# A nanobody against a Marseillevirus HEPN domain-containing protein

One residue from the C-terminus of this target, a HEPN domain-containing protein from an unclassified Marseillevirus, sits a phenylalanine that offers its ring to a binder. It belongs to a largely helical site that mixes hydrophobic side chains with lysines. The binder is a nanobody of 121 residues.

Target sequence: MSEEFLKAAENVQKILDALRHRKENYEKDIPQKEASKMFELSIALNVAKKFLLEHKVKETTFTLMKYNVTAQNINSLVEKEKRPQVSRNYKELSDWLISRNFS

Starting nanobody: QVQLQESGGGLVQPGGSLRLSCAASGRISSSGIASWFRQAPGKEREFVAVAFLSDGDTFYADSVQGRFTVSRDDAKNTVYLQMNSLKPEDTAVYYCAILQRESRSLYQTYWGQGTQVTVSA

Computed backbone of the complex, before any changes:
Amino acid sequence: MSEEFLKAAENVQKILDALRHRKENYEKDIPQKEASKMFELSIALNVAKKFLLEHKVKETTFTLMKYNVTAQNINSLVEKEKRPQVSRNYKELSDWLISRNFS
Amino acid sequence: QVQLQESGGGLVQPGGSLRLSCAASGRISSSGIASWFRQAPGKEREFVAVAFLSDGDTFYADSVQGRFTVSRDDAKNTVYLQMNSLKPEDTAVYYCAILQRESRSLYQTYWGQGTQVTVSA
Repeated sequence: MSEEFLKAAENVQKILDALRHRKENYEKDIPQKEASKMFELSIALNVAKKFLLEHKVKETTFTLMKYNVTAQNINSLVEKEKRPQVSRNYKELSDWLISRNFS
Repeated sequence: QVQLQESGGGLVQPGGSLRLSCAASGRISSSGIASWFRQAPGKEREFVAVAFLSDGDTFYADSVQGRFTVSRDDAKNTVYLQMNSLKPEDTAVYYCAILQRESRSLYQTYWGQGTQVTVSA
């Protein structure tokens, strides 16, 4: 039970790691508009991770909807090489959240 | 297989109220997720509200919290968005969406075509 929530939180953390990797290695080359979006998505993902660790499925789902956290939006902000991993992490998270909301 | 149709939009003065309806042609799952989004001209679609139909829990965007309320009438197979204290920044096309299970591992999101809400002095 808690293992599923930890796995979901791990998927969120890997997405956060990809955003942080881009920021840490290329911060001075990131357009201001993209940096703002990265900041907003990082906040939303951290809030979602907190709700997952509290076993709050609806609040996690709501947070992702509210901040428009989608694979497309994340992948527009991460390095091209990270996109396959980010897509897998997001799909696993999304599929799991959908299943939990209907179980 | 569900078709959604929004209605209830229109022109209203600031401070006014409207109730949007999202009528479904097919059965809405008792465990579905009903949501409202809106899109203003030249802007990306944004989240407004969500209702988890299994227990009626609702969540709202900060910009509409306390002013908008989602509800459902099971007998009419319809989801509502009550909008009070309307502001010019609420002007947008409003869309309803329902996510529900089609089979054990298949989930489908159905979208309406939208209804225009215009709030102007």

All structures and effects here come from computation, and none from experiment. Residues are numbered sequentially along each chain, without an antibody numbering scheme.

At the start, the nanobody's CDR1 and CDR3 gather around the target's Phe102, CDR2 surrounds its Lys58, and framework residues cover its Phe62, Met65 and Lys66. Each round mutates the template, the best design so far, and is compared with it.

## Round 1: Tyr107 to Ile

Tyr107, in CDR3, rests against the target's Ile98 and Phe102. What is the expected effect of isoleucine here?

It is expected to diminish binding greatly, and no reliable pose emerges. Isoleucine is hydrophobic, but its short, branched chain probably cannot cover the same surface as a flat ring.

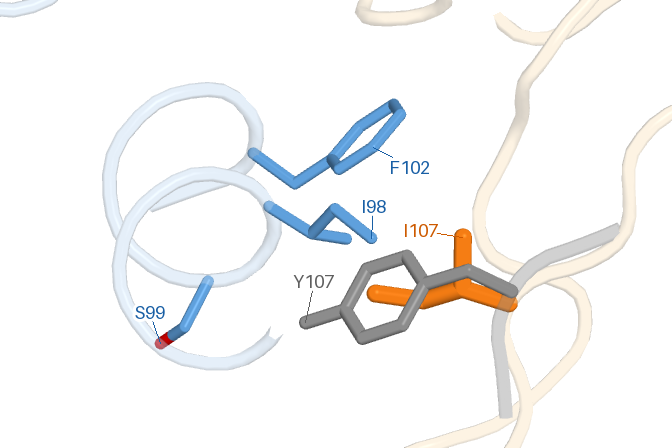
Tyr107 to Ile beside the target's Ile98, Ser99 and Phe102, with the old side chain gray, the new one orange and target residues blue. Only one of the repeated predictions is pictured each time, with dashes for its possible hydrogen bonds; some don't hold up in repeat predictions, and the text doesn't count them.

## Round 2: Tyr107 to Phe

Phenylalanine keeps the ring that meets the target's Ile98 and Phe102, dropping only the hydroxyl. Do we lose affinity?

Yes, predicted affinity falls steeply, and the complex cannot be placed with confidence. The hydroxyl seems to matter, although the template's contacts do not explain why.

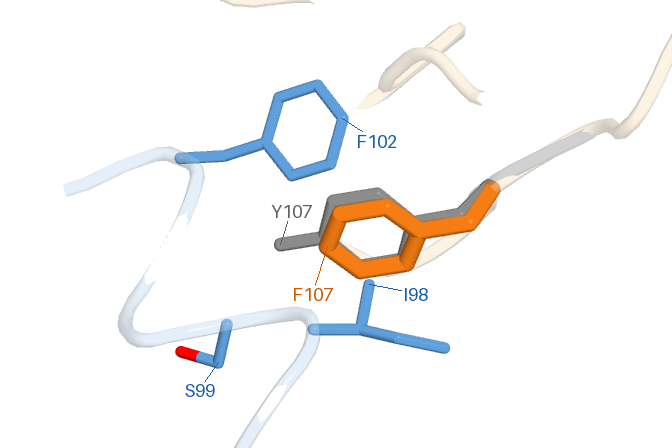
Tyr107 to Phe, overlaid on the template's pose, with the target's Ile98, Ser99 and Phe102.

## Round 3: Tyr107 to Ser

Serine keeps a hydroxyl but removes the ring lying against the target's Ile98 and Phe102. Does this compromise binding?

Yes, modelled binding is severely compromised, with no dependable pose. Taken together, these substitutions suggest that the position needs both tyrosine's ring and its polar tip.

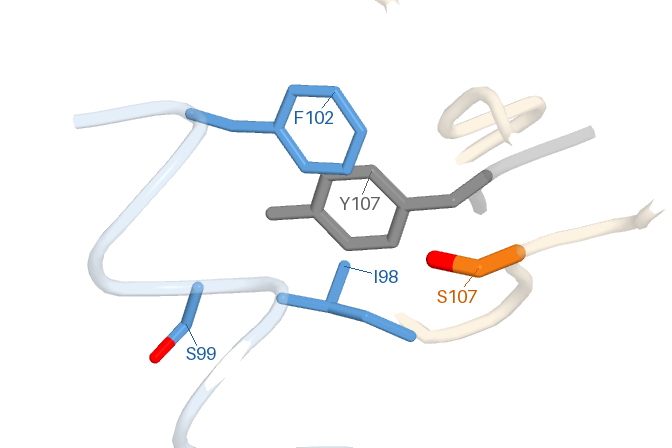
Tyr107 to Ser with the target's Ile98, Ser99 and Phe102.

## Round 4: Asp55 to Val and Phe59 to Tyr

In CDR2, Asp55 forms a salt bridge with the target's Lys58, while Phe59 touches the target's Lys58, Glu59 and Phe62. What should we expect from mutating both?

Binding is expected to be much weaker, and the pose is uncertain. Valine cannot pair with a charge, and tyrosine adds a hydroxyl that must be accommodated. Either could be responsible.

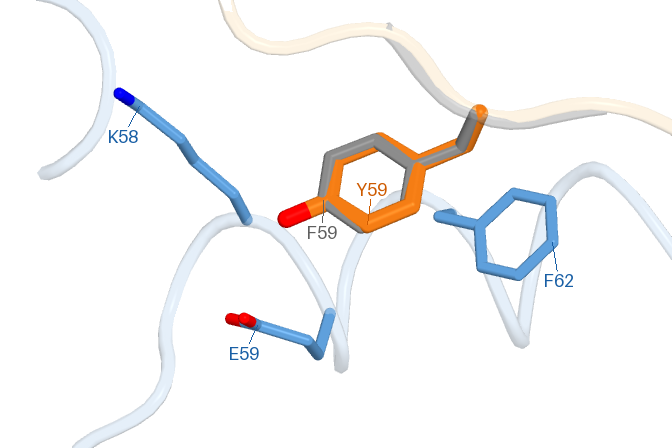
Phe59 to Tyr, overlaid on the template's pose, with the target's Lys58, Glu59 and Phe62.

## Round 5: Asp55 to Tyr

Now Asp55, a charge partner of the target's Lys58, changes alone. Does tyrosine cost us affinity?

Yes, computed affinity drops sharply, and no convincing pose is found. A ring can lie along a lysine, but here that apparently cannot replace the salt bridge.

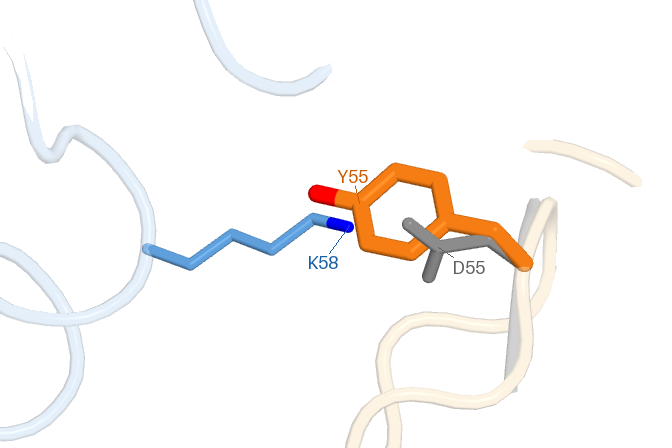
Asp55 to Tyr, overlaid on the template's pose, with the target's Lys58.

## Round 6: Phe52 to Pro

Phe52, in CDR2, sits against the target's Lys58, Thr61 and Asn101. Is binding compromised by proline?

Yes, predicted binding suffers badly, leaving no trustworthy pose. Proline removes the aromatic surface and restricts the backbone, which may also distort the loop.

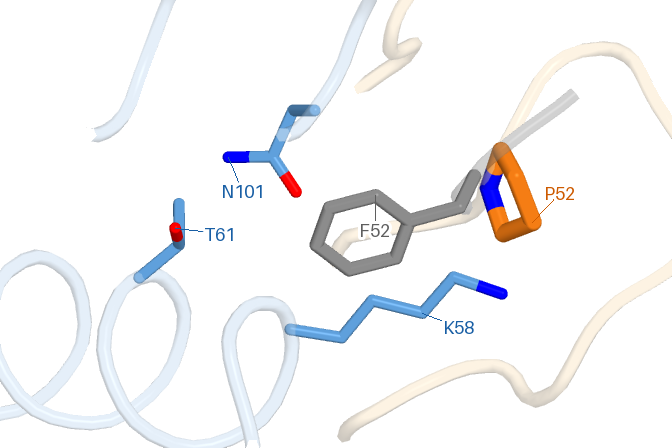
Phe52 to Pro, overlaid on the template's pose, with the target's Lys58, Thr61 and Asn101.

## Round 7: Leu99 to Phe

The nanobody's Leu99, in CDR3, touches the target's Phe102. What is a second phenylalanine expected to do?

It is expected to weaken binding greatly, and the model settles on no clear pose. Aromatic rings often pair well, but this one may be too wide and rigid for the space.

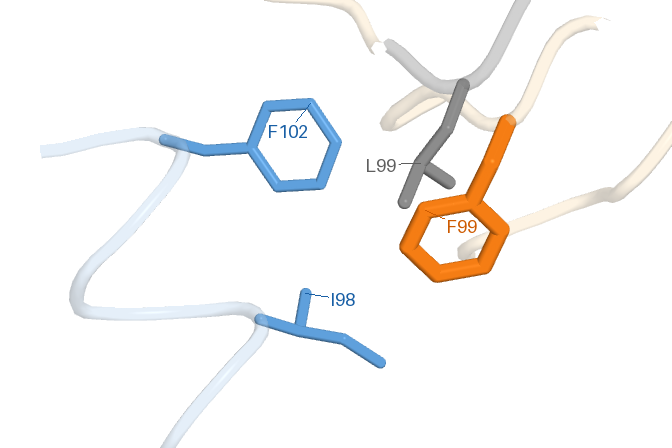
Leu99 to Phe with the target's Ile98 and Phe102.

## Round 8: Phe52 to Leu

If leucine replaces the ring that meets the target's Lys58, Thr61 and Asn101, do we lose affinity?

Yes, predicted affinity falls a long way, with no reliable pose. Leucine lacks proline's backbone constraint, so the shared problem is probably the loss of a broad aromatic face.

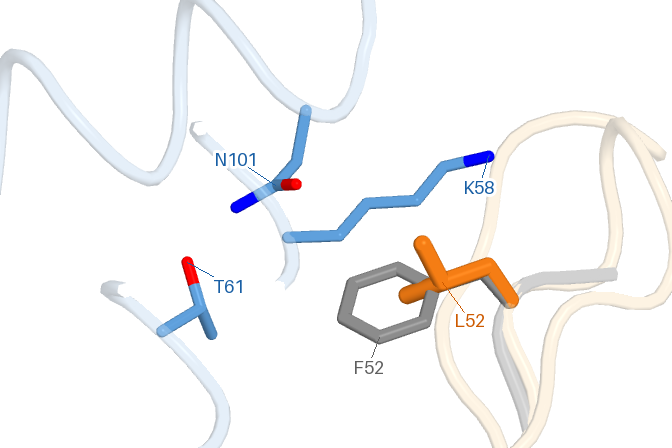
Phe52 to Leu, overlaid on the template's pose, with the target's Lys58, Thr61 and Asn101.

## Round 9: Leu99 to Lys

This mutation puts a long, charged side chain where Leu99 meets the target's Phe102. Does it compromise binding?

It doesn't; it strengthens predicted binding, and this variant becomes the template. Lys99 lies against the target's Ile98 instead of Phe102 and forms no salt bridge. Its flexible carbon chain may fit where a ring cannot, though the exchange of contacts does not clearly explain the gain.

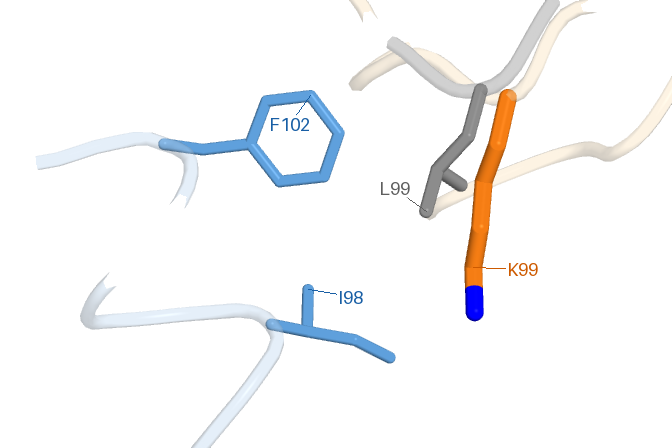
Leu99 to Lys with the target's Ile98 and Phe102.

## Round 10: Asp57 to Pro and Phe59 to His

In CDR2, Asp57 both leans on the target's Lys58 and forms a salt bridge with it, and Phe59 touches the target's Lys58, Glu59 and Phe62. What is the expected effect of this pair?

Binding is expected to diminish greatly, and no firm pose remains. Proline removes a charge and stiffens the loop, while histidine offers a smaller, more polar ring. Their effects cannot be separated.

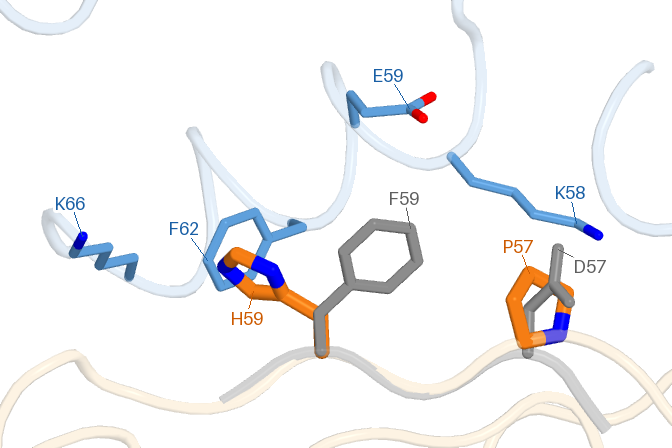
Asp57 to Pro and Phe59 to His, overlaid on the template's pose, with the target's Lys58, Glu59, Phe62 and Lys66.

## Round 11: Tyr107 to Ser

With Lys99 in the template, Tyr107 still rests on the target's Ile98 and Phe102. Does serine lose affinity in this setting?

Yes, predicted affinity falls, though less drastically than in round 3. Ser107 only grazes the target's Asp95. The nanobody's Ser31 gains contact with the target's Phe102, and its Arg101 with the target's Ser99, while its Phe59 loses the target's Glu59. These adjustments apparently cannot make up for the missing ring.

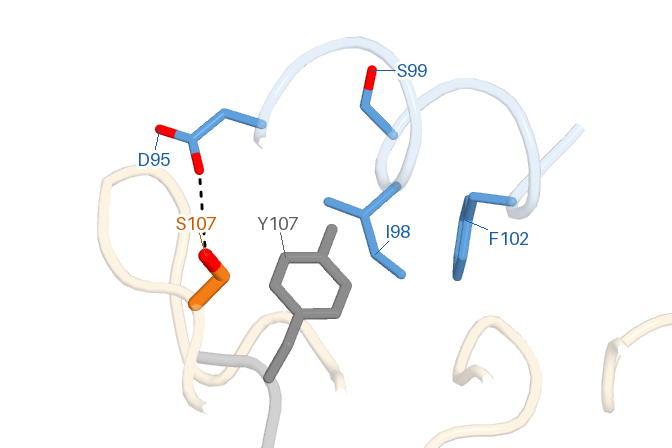
Tyr107 to Ser with the target's Asp95, Ile98, Ser99 and Phe102.

## Round 12: Phe52 to Trp

In the current template, Phe52 touches the target's Lys58 and Thr61. Does the larger tryptophan compromise binding?

No, it strengthens modelled binding, and Trp52 joins the template. It keeps both contacts, reaches the target's Asn101 and forms a hydrogen bond with it. Meanwhile, the nanobody's Lys99 moves from the target's Ile98 to Phe102. The indole probably helps by combining a wide face with an NH donor, which phenylalanine, leucine and proline side chains all lack.

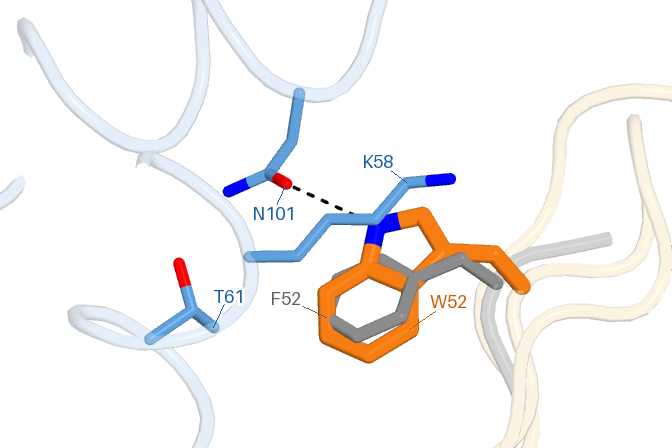
Phe52 to Trp with the target's Lys58, Thr61 and Asn101.

## Round 13: Asp57 to Glu and Lys99 to Leu

Asp57 lies against the target's Lys58 in a salt bridge, and Lys99 touches the target's Phe102. What should we expect from lengthening the acid and restoring leucine?

The pair is expected to enhance binding, and both mutations enter the template. Glu57 keeps the packing and salt bridge, although it comes near the like charge of the target's Glu59. Leu99 touches both Ile98 and Phe102 on the target, and Tyr107 adds the target's Ser99.

A longer reach to the lysine or snugger CDR3 packing could explain the gain, so neither mutation earns the credit alone.

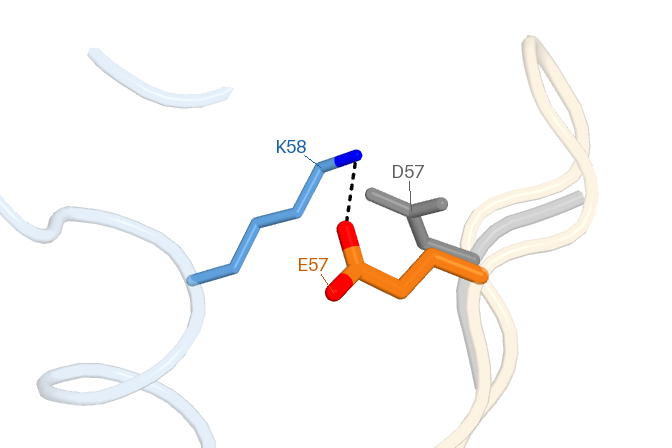
Asp57 to Glu with the target's Lys58.

## Round 14: Ser31 to Lys

Ser31, in CDR1, only brushes the target's Phe102. If we make it lysine, do we lose affinity?

No, predicted affinity stays about the same, and the template keeps serine. Lys31 makes equally little contact, which suggests a peripheral position with room to spare.

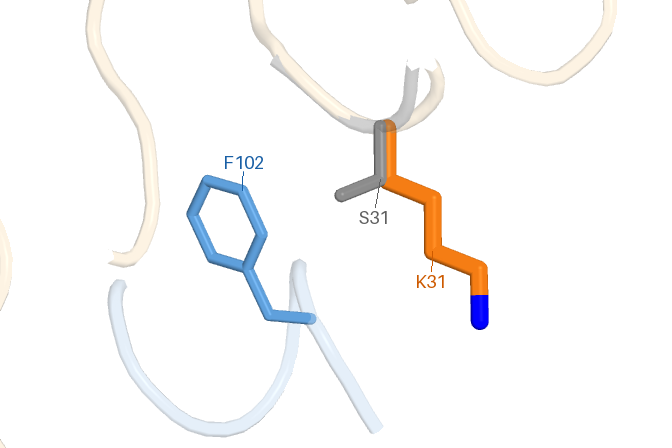
Ser31 to Lys with the target's Phe102.

## Round 15: Glu57 to Trp

Glu57 pairs with the target's Lys58 and sits near its Glu59. Does tryptophan compromise binding?

Yes, computed binding is heavily compromised, and no credible pose appears. Any relief of repulsion is probably outweighed by the lost salt bridge or the added bulk.

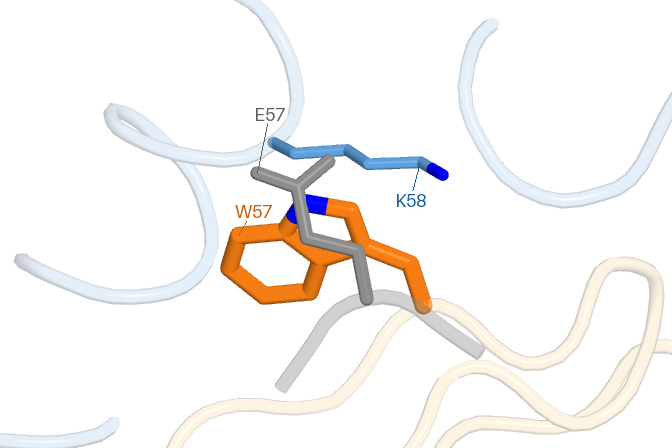
Glu57 to Trp with the target's Lys58.

## Round 16: Arg101 to Val and Tyr107 to Ser

In CDR3, Arg101 touches the target's Phe102, and Tyr107 covers the target's Ile98, Ser99 and Phe102. What is the expected effect of shortening both?

Binding is expected to diminish greatly. Val101 still meets the target's Phe102, but Ser107 merely skims the target's Thr70 and Tyr90, away from tyrosine's partners. Serine is unfavorable alone in earlier templates, making it a likely contributor, while valine's part is unknown.

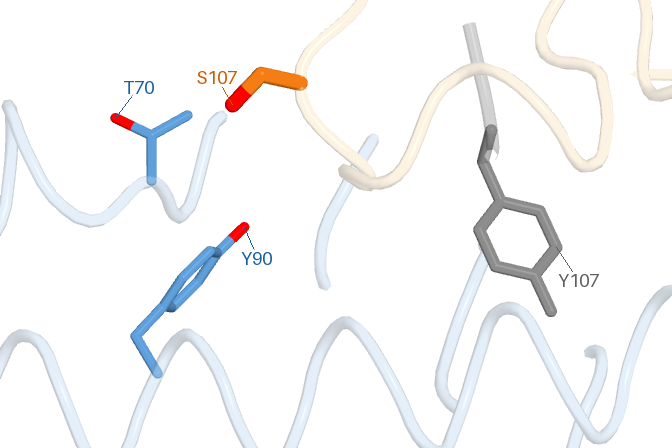
Tyr107 to Ser, with the template overlaid on the new pose, near the target's Thr70 and Tyr90.

## Round 17: Phe59 to Tyr and Arg101 to Trp

The nanobody's Phe59 meets the target's Lys58, Glu59 and Phe62, and its Arg101 meets the target's Phe102. Do these two mutations cost affinity?

Yes, predicted affinity plunges, and the pose is unresolved. The added hydroxyl or the bulky indole may fit poorly. Tyr59 also features in round 4, but never alone, so it cannot be singled out.

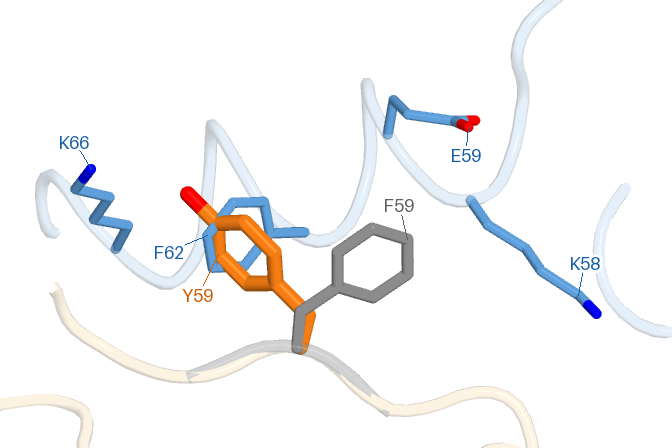
Phe59 to Tyr, overlaid on the template's pose, with the target's Lys58, Glu59, Phe62 and Lys66.

## Round 18: Glu57 to Asn

A neutral amide replaces the acid that pairs with the target's Lys58 and approaches its Glu59. Is binding compromised?

Yes, modelled binding is far weaker. The nanobody shifts, leaving Asn57 in faint contact with the target's Thr70 and Ala71. Asparagine is about the size of the original aspartate, so negative charge seems to be what this position needs.

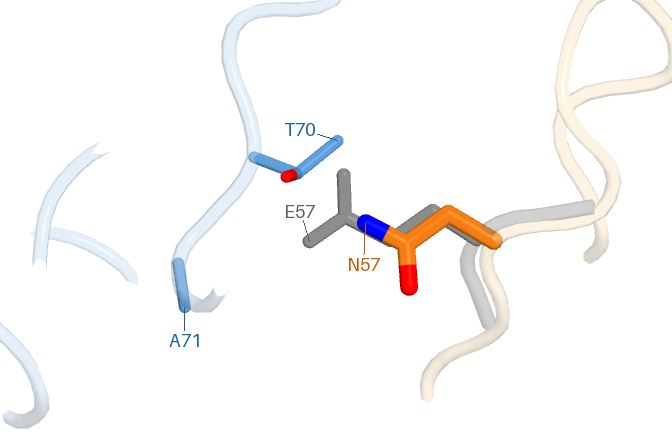
Glu57 to Asn, with the template overlaid on the new pose, near the target's Thr70 and Ala71.

## Round 19: Trp52 to Phe

Trp52 lies against the target's Lys58, Thr61 and Asn101, with a hydrogen bond to the last. What should we expect from returning to phenylalanine?

Binding is expected to diminish greatly. Phe52 touches the same residues but makes no hydrogen bond, and Tyr107 loses the target's Ser99. This supports the inference that the indole's donor, perhaps along with its size, helps seat the nanobody.

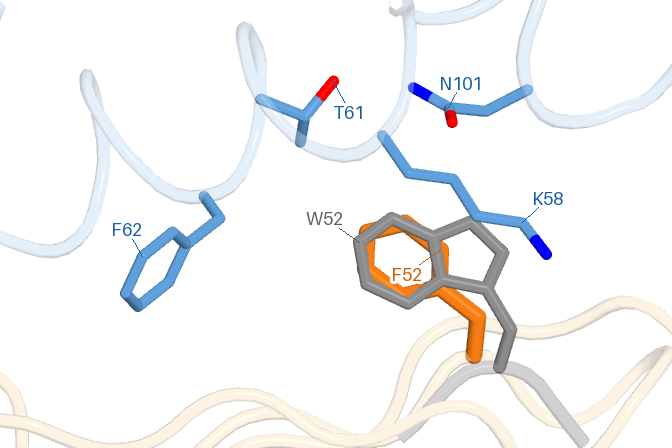
Trp52 to Phe with the target's Lys58, Thr61, Phe62 and Asn101.

## The best design

The template from round 13 is the best overall, with a confidently modelled interface and much stronger predicted binding than the start. It carries Phe52 to Trp and Asp57 to Glu, with position 99 back at leucine.

Final nanobody: QVQLQESGGGLVQPGGSLRLSCAASGRISSSGIASWFRQAPGKEREFVAVAWLSDGETFYADSVQGRFTVSRDDAKNTVYLQMNSLKPEDTAVYYCAILQRESRSLYQTYWGQGTQVTVSA

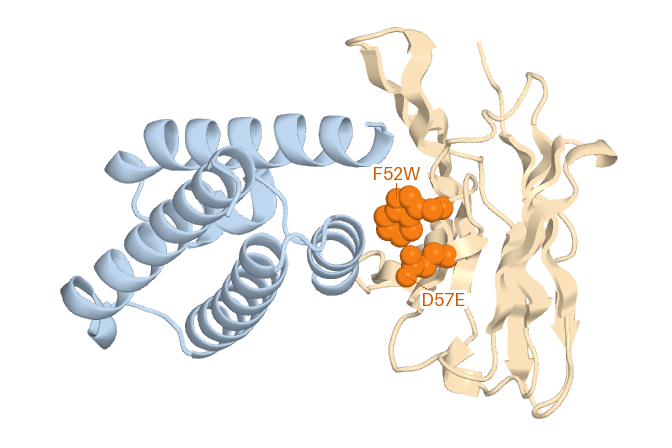
The final complex, with the target pale blue, the nanobody pale orange and the side chains that differ from the start as orange spheres.

## What this target wants

Around the target's Lys58, the predictions favor two acids and a large ring on the nanobody: Asp55, glutamate or aspartate at 57, and Trp52, which also hydrogen-bonds to the target's Asn101.

At the target's Ile98 and Phe102, they favor Tyr107 with both ring and hydroxyl, and a non-aromatic chain at nanobody position 99, either leucine or lysine depending on the template. The nanobody's Ile33 and Arg101 add packing on Phe102, while its position 31 accepts serine or lysine.

The nanobody's Phe37, Phe47, Val50 and Phe59 cover the hydrophobic patch at the target's Phe62 and Met65. Its Glu44 and Asp62 form salt bridges with the target's Lys37 and Lys66, respectively. None of these is mutated alone, so their roles rest on the modelled contacts.

The predictions argue against removing the charge at nanobody position 55 or 57, shrinking the ring at 52, placing phenylalanine at 99, or replacing Tyr107, even with phenylalanine.